The target is the bacterial large ribosomal subunit protein bL21.

Target sequence: MFAIIRTGGKQYRVAQNDTLLVEKLDAKEGDTVKFDDVLFAEGGKKASVIGKVVSQLRADKILIMKKKRRKHYKRTIGHRQHLTKVEITEVKSA

Starting minibinder sequence: PLPPGMSREEARQIRESIRAVAREMSRREAREFRRLVRRAVRENPNAPVKGIWEIIMRAIMRVLPPHQ

Predicted starting complex, target first:
Amino acid sequence: MFAIIRTGGKQYRVAQNDTLLVEKLDAKEGDTVKFDDVLFAEGGKKASVIGKVVSQLRADKILIMKKKRRKHYKRTIGHRQHLTKVEITEVKSA
Amino acid sequence: PLPPGMSREEARQIRESIRAVAREMSRREAREFRRLVRRAVRENPNAPVKGIWEIIMRAIMRVLPPHQ
Repeated sequence: MFAIIRTGGKQYRVAQNDTLLVEKLDAKEGDTVKFDDVLFAEGGKKASVIGKVVSQLRADKILIMKKKRRKHYKRTIGHRQHLTKVEITEVKSA
Repeated sequence: PLPPGMSREEARQIRESIRAVAREMSRREAREFRRLVRRAVRENPNAPVKGIWEIIMRAIMRVLPPHQ
């Protein structure tokens, strides 16, 4: 069973046993997190999406430069993004 | 419209799910979403019910902004 969750302003396709990198969640490693904003779920209506926090990460954000004809286009390199690694433990109909 | 072997309840769940998702979209996004679903269903007339759910999922992910 799969669902689409929305967290941190982004959408993620999730299924049981998936591992995701999502926008930072305020939780500790090992904590159980319930994703309240389920946009879509296989089989219809409402789904319960539960994950376990694997780690809290900081990573350099890779900025995708939109191609333009201008020679000089500012890119920010080294911008740190705080991410949470989550393992999806359950996706089921609520 | 609906694949062979689909129950009325399954068809209702699919239509309701499409409607609910479209409400989370702009009018332009919802129009494109519905277009993509119709096209994919037409091109896969023997798709099983699970395949229809996957068609809808792929259409959503194509229409809404990509995740990281």

All structures here are computed, so read every effect on binding as a prediction, not a measurement.

What does E24K/E54Q do to the starting binder, our first template? The design ranks worse. Binder E24 forms a salt bridge with target R6, which lysine trades for a hydrogen bond to the backbone of target V38. Q54 only grazes target F2, where E54 rested against it, and binder W53 loses target F2 and E42. Either swap could be responsible.

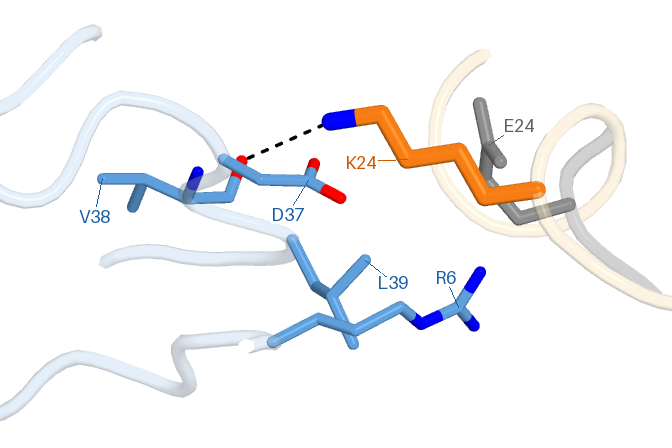
E24K near target R6, V38 and L39, with the old side chain in gray, the new one in orange and target residues in blue. Each close-up shows one of several predicted models, with close polar atoms joined by dashes; the text goes by what most predictions agree on, which may be fewer bonds.

How does Q13L/M57A fare? It ranks far better and becomes the template. Binder position 13, in the first helix, skims the target's G43 loop before and after. In the third helix, M57 lay against target F2, I4 and R13, whereas alanine touches F2 and F40, and binder E54 gains a salt bridge to target R13. The smaller side chain may let the helix settle closer, though the two swaps are not separated.

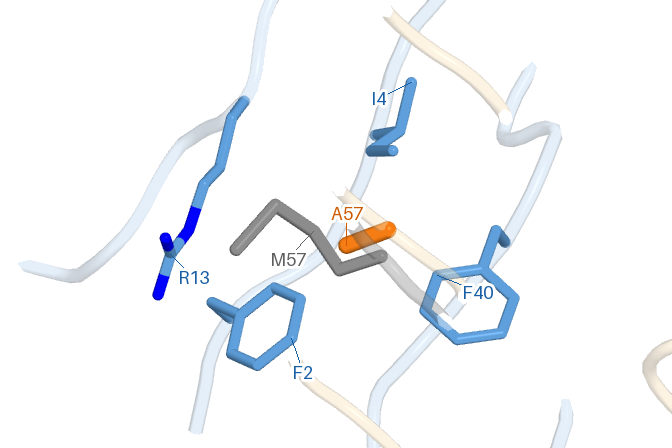
M57A with target F2, I4, R13 and F40.

What happens with L13G/M61Q? Predicted binding weakens sharply. Binder M61 lies against target I4 and Q11, but glutamine only brushes target I4 and R13, and G13 hardly reaches the target. A polar amide probably suits I4 less than methionine does, and glycine may also loosen the first helix.

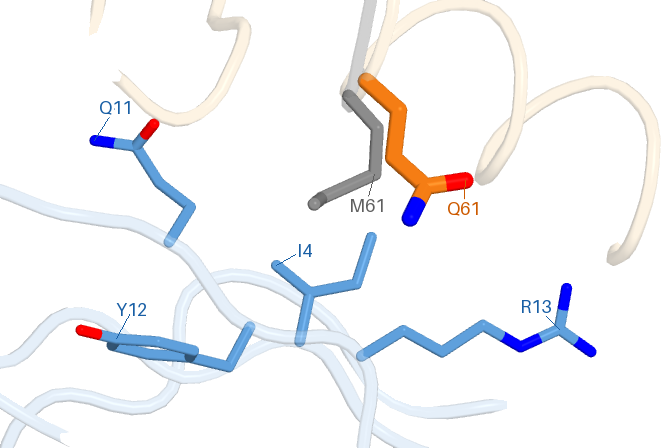
M61Q with target I4, Q11, Y12 and R13.

Does G51A, in the binder's third helix, make a difference? It ranks better and is carried forward. Neither residue keeps a steady contact with the target, so the interface offers no explanation. Alanine favors a helix more than glycine does and may steady the one that carries much of the binding surface.

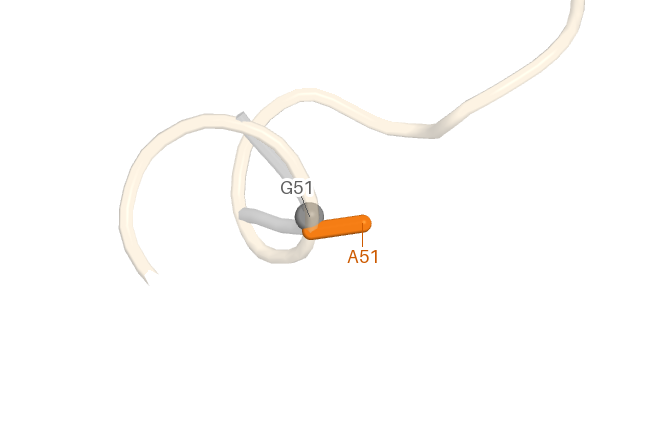
G51A, with no target residue close enough to draw.

And I14V/E43R, in the binder's first and second helices? This is a better predicted binder, and it becomes the template. Neither position holds a lasting target contact before or after, and binder W53 even loses target F2. The contacts do not account for the gain.

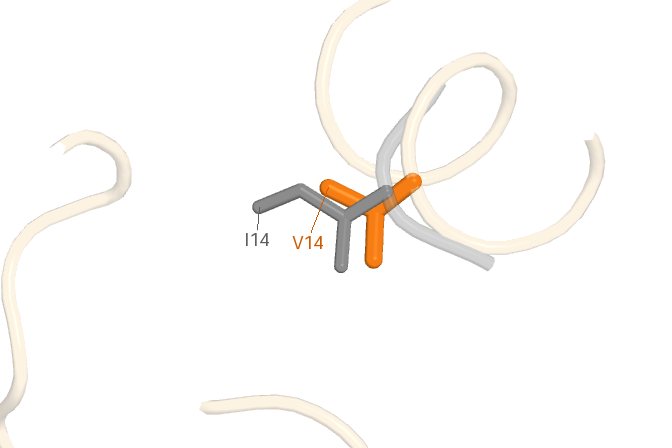
I14V, with no target residue near enough to show.

Can threonine stand in for leucine, as in L13T? The design ranks worse. In the current template, binder L13 leans on target K45, while threonine merely skims target G43 and G44. Binder H67 also loses target K10. A longer nonpolar side chain likely meets the hydrocarbon stem of the lysine more easily.

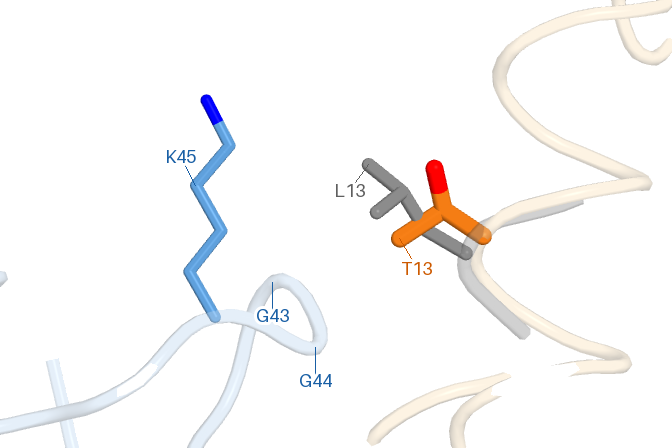
L13T with target G43, G44 and K45.

What comes of K50E/P65F? It is a much poorer predicted binder. Binder K50 pairs with target E42, and glutamate breaks that salt bridge, putting an acid where a positive charge was welcome. In the binder's tail, F65 lies against target K10 and Q11 where proline hardly touched, but binder H67 loses K10. The charge reversal is a plausible cause, although removing proline may also disturb the tail.

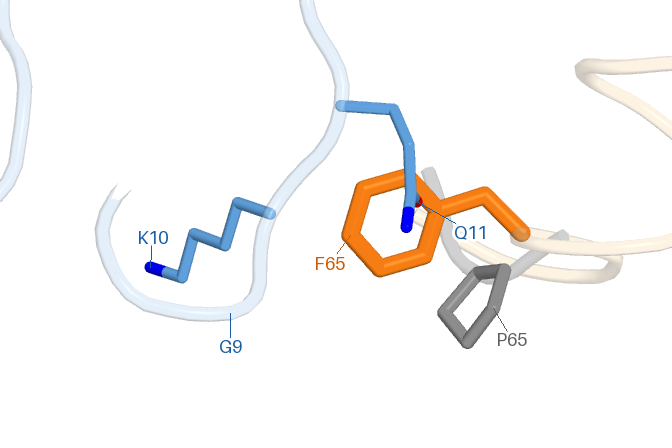
P65F with target G9, K10 and Q11.

How about I60V/L64Q? This design ranks far worse. Binder I60 covers target I4 and F40, and the shorter valine leaves both for target Q11. Q64 keeps leucine's contact with Q11 and adds a hydrogen bond to its backbone. The binder shifts: M61 moves from target I4 and Q11 to R13, H67 makes new contacts, and K50 loses its salt bridge. The new bonds apparently cannot repay the lost hydrophobic contacts and charge pair.

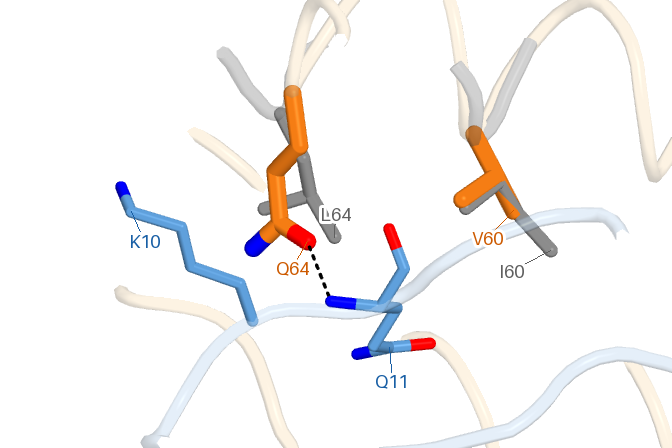
I60V/L64Q with target K10 and Q11, the old binder laid onto the new pose.

What is the effect of W53R? It is predicted to weaken binding greatly. Binder W53 spreads across target F40, E42, G43 and G44. Arginine keeps F40 and E42 and hydrogen-bonds to the E42 backbone, but leaves the glycines. Binder K50 loses its salt bridge, and binder E24 ends up near the like-charged target D37. Glycines leave their backbone exposed, and a broad, flat ring probably covers it better than a flexible chain can.

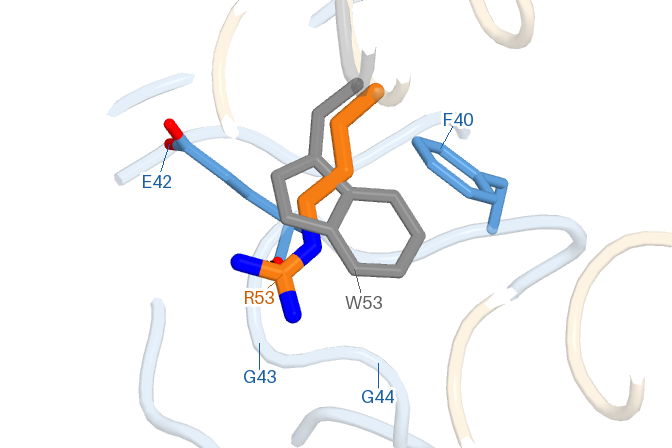
W53R with target F40, E42, G43 and G44.

Where does L13M/E24K land? It ranks about the same, so the template stays. Methionine keeps leucine's contact with target K45. Binder K24 again exchanges the salt bridge with target R6 for a backbone hydrogen bond to V38, while staying against L39. That bridge thus seems dispensable here, unless methionine offsets its loss. This casts some suspicion on E54Q in the earlier pair, though the template was different then.

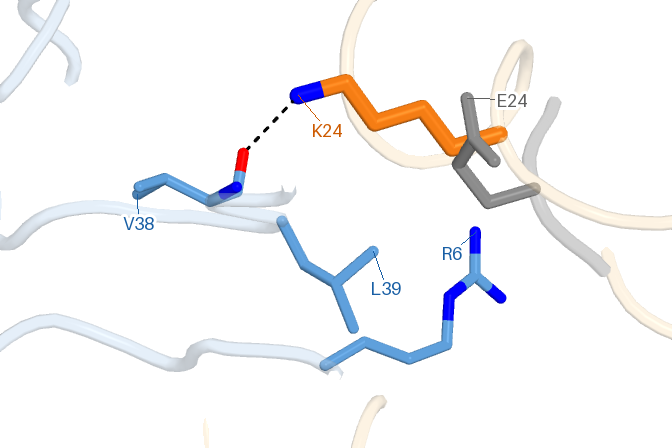
E24K with target R6, V38 and L39.

What if the binder takes W53R/H67R? The design ranks far worse. R53 again uncovers target G43 and G44, and binder K50 again loses target E42. In the tail, H67 touches target K10, Q11 and Y12 and hydrogen-bonds to the Q11 backbone, whereas arginine only grazes Q11. Since W53R alone is already very costly, the share due to H67R is unclear.

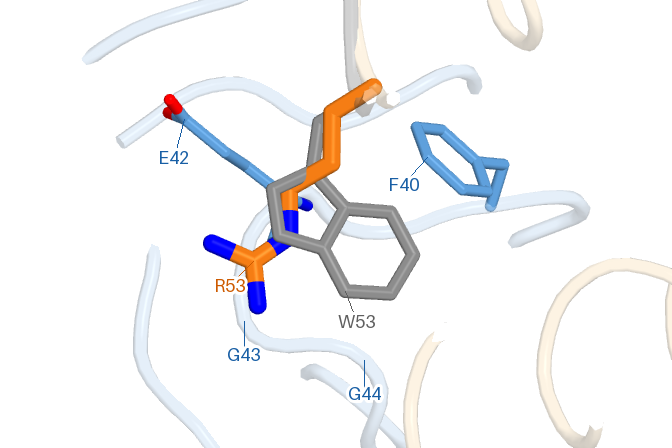
W53R beside target F40, E42, G43 and G44.

How does the binder respond to E24N/L64E? Its predicted binding weakens. N24 holds neither target R6 nor L39, E64 gives up leucine's contact with target Q11, and binder H67 loses target K10. Asparagine may be too short to reach, and glutamate may prefer solvent, but their separate costs are unknown.

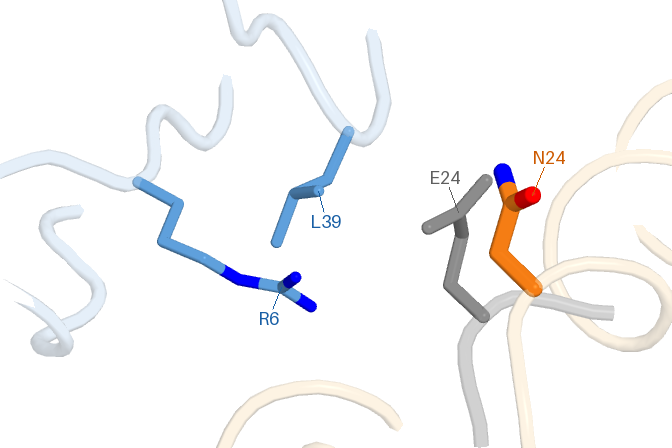
E24N with target R6 and L39.

What about E24Q/H67N? This is a poorer predicted binder. Q24 stays against target L39 and hydrogen-bonds to its backbone, but has no charge to pair with target R6. N67 keeps target K10 and the backbone hydrogen bond to Q11, while losing histidine's wider contact with Q11 and Y12.

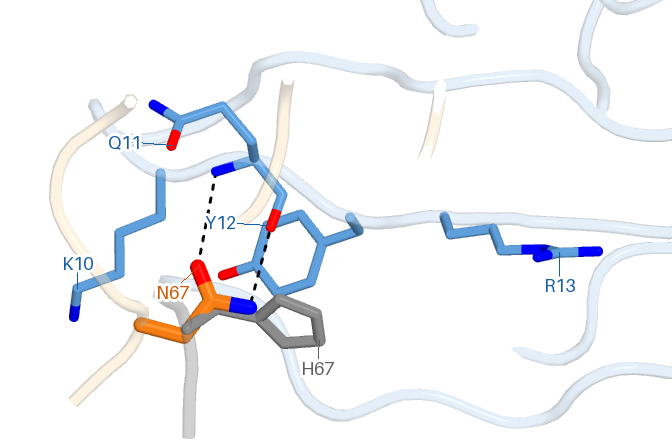
H67N with target K10, Q11, Y12 and R13.

And H67N by itself? The ranking is essentially unchanged, and the template keeps histidine. Binder N67 makes the same contacts as in the previous design, so touching target Y12 appears optional. That points to E24Q as the likely cost in the pair. The lost salt bridge cannot be the whole reason, because K24 lacks it too and is tolerated alongside M13.

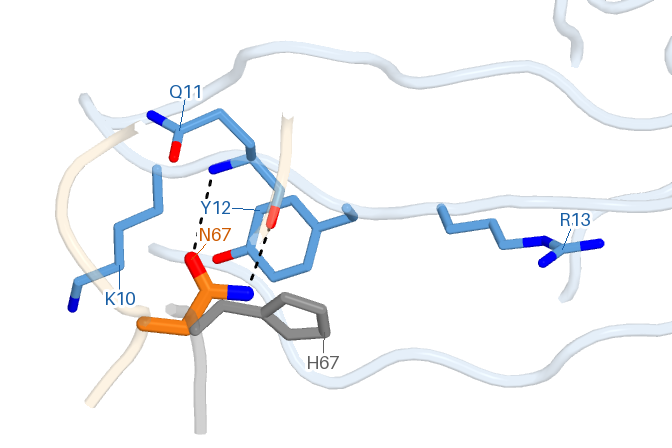
The single swap H67N with target K10, Q11, Y12 and R13.

Does S17A/E54D shift anything? It ranks about level with the template and is not carried forward. Binder A17 touches target F40 just as serine does. D54 loses target F2 but preserves the salt bridge to target R13, suggesting that charge matters more than length here. In the binder's tail, P65 gains a backbone hydrogen bond to target Q11, and P66 replaces H67 against target K10.

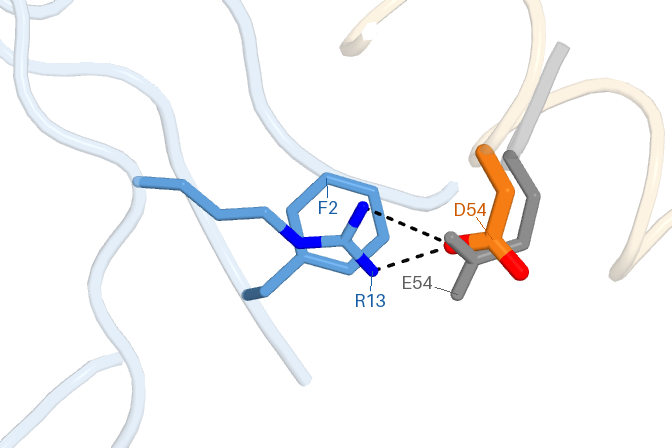
E54D with target F2 and R13.

What does L13Q/E54K bring? The design ranks worse. Binder Q13 loses target K45 and only brushes G43. K54 still touches target F2 but cannot pair with the positively charged target R13, and binder K50 loses target E42 as well. Both swaps remove contacts, so both may contribute.

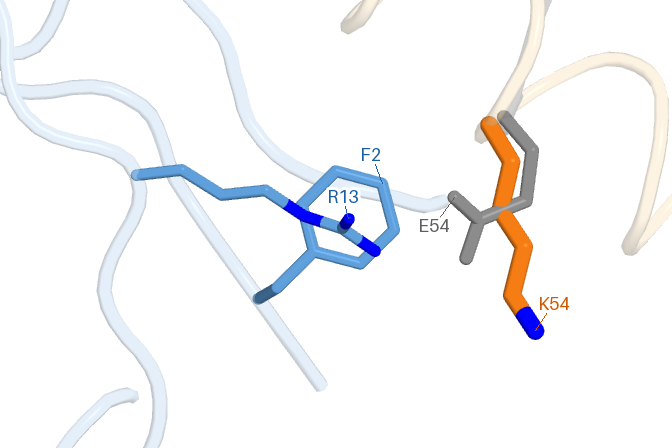
E54K with target F2 and R13.

The best design overall carries Q13L/I14V/E43R/G51A/M57A. It ranks far better than the start, and its interface is predicted with confidence.

Final sequence: PLPPGMSREEARLVRESIRAVAREMSRREAREFRRLVRRAVRRNPNAPVKAIWEIIARAIMRVLPPHQ

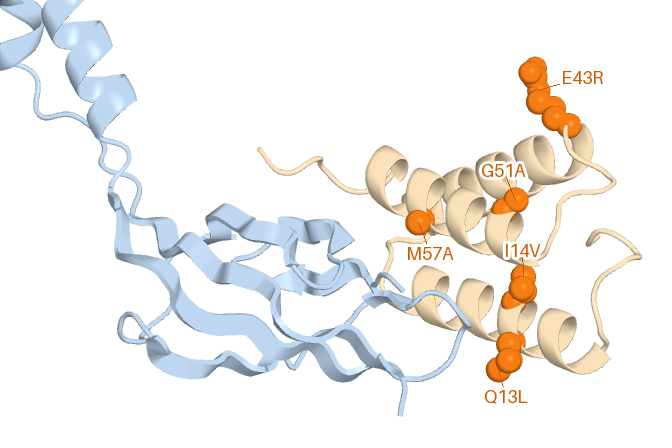
The final complex, with the target in pale blue, the binder in pale orange and side chains that differ from the start as orange spheres.

The predictions favor a binder that covers the target's hydrophobic F2, I4 and F40 and the neighboring glycine loop. The clearest preference is for tryptophan at binder position 53, lying across target F40 through G44. Evidence from paired swaps also favors a small alanine at 57 and sizeable nonpolar residues at 60 and 61 against target I4. Binder S17, V21 and I56 surround target F40, and leucine or methionine at binder position 13 reaches target K45.

Around this core, the models favor lysine at binder position 50 for target E42 and an acid at 54 for target R13. Glutamate at 24 suits target R6 and L39, though lysine can be tolerated. In the binder's tail, L64 rests on target Q11, and either histidine or asparagine at 67 bonds to the Q11 backbone. Away from the interface, alanine is preferred to glycine at 51.

The predictions discourage arginine at binder position 53, threonine at 13 and probably glutamine at 24. With less certainty, they also argue against reversing the charges at 50 and 54, shortening I60, or making 61 and 64 polar. In these designs, an extra hydrogen bond does not make up for lost cover of the target's hydrophobic patch and glycine loop.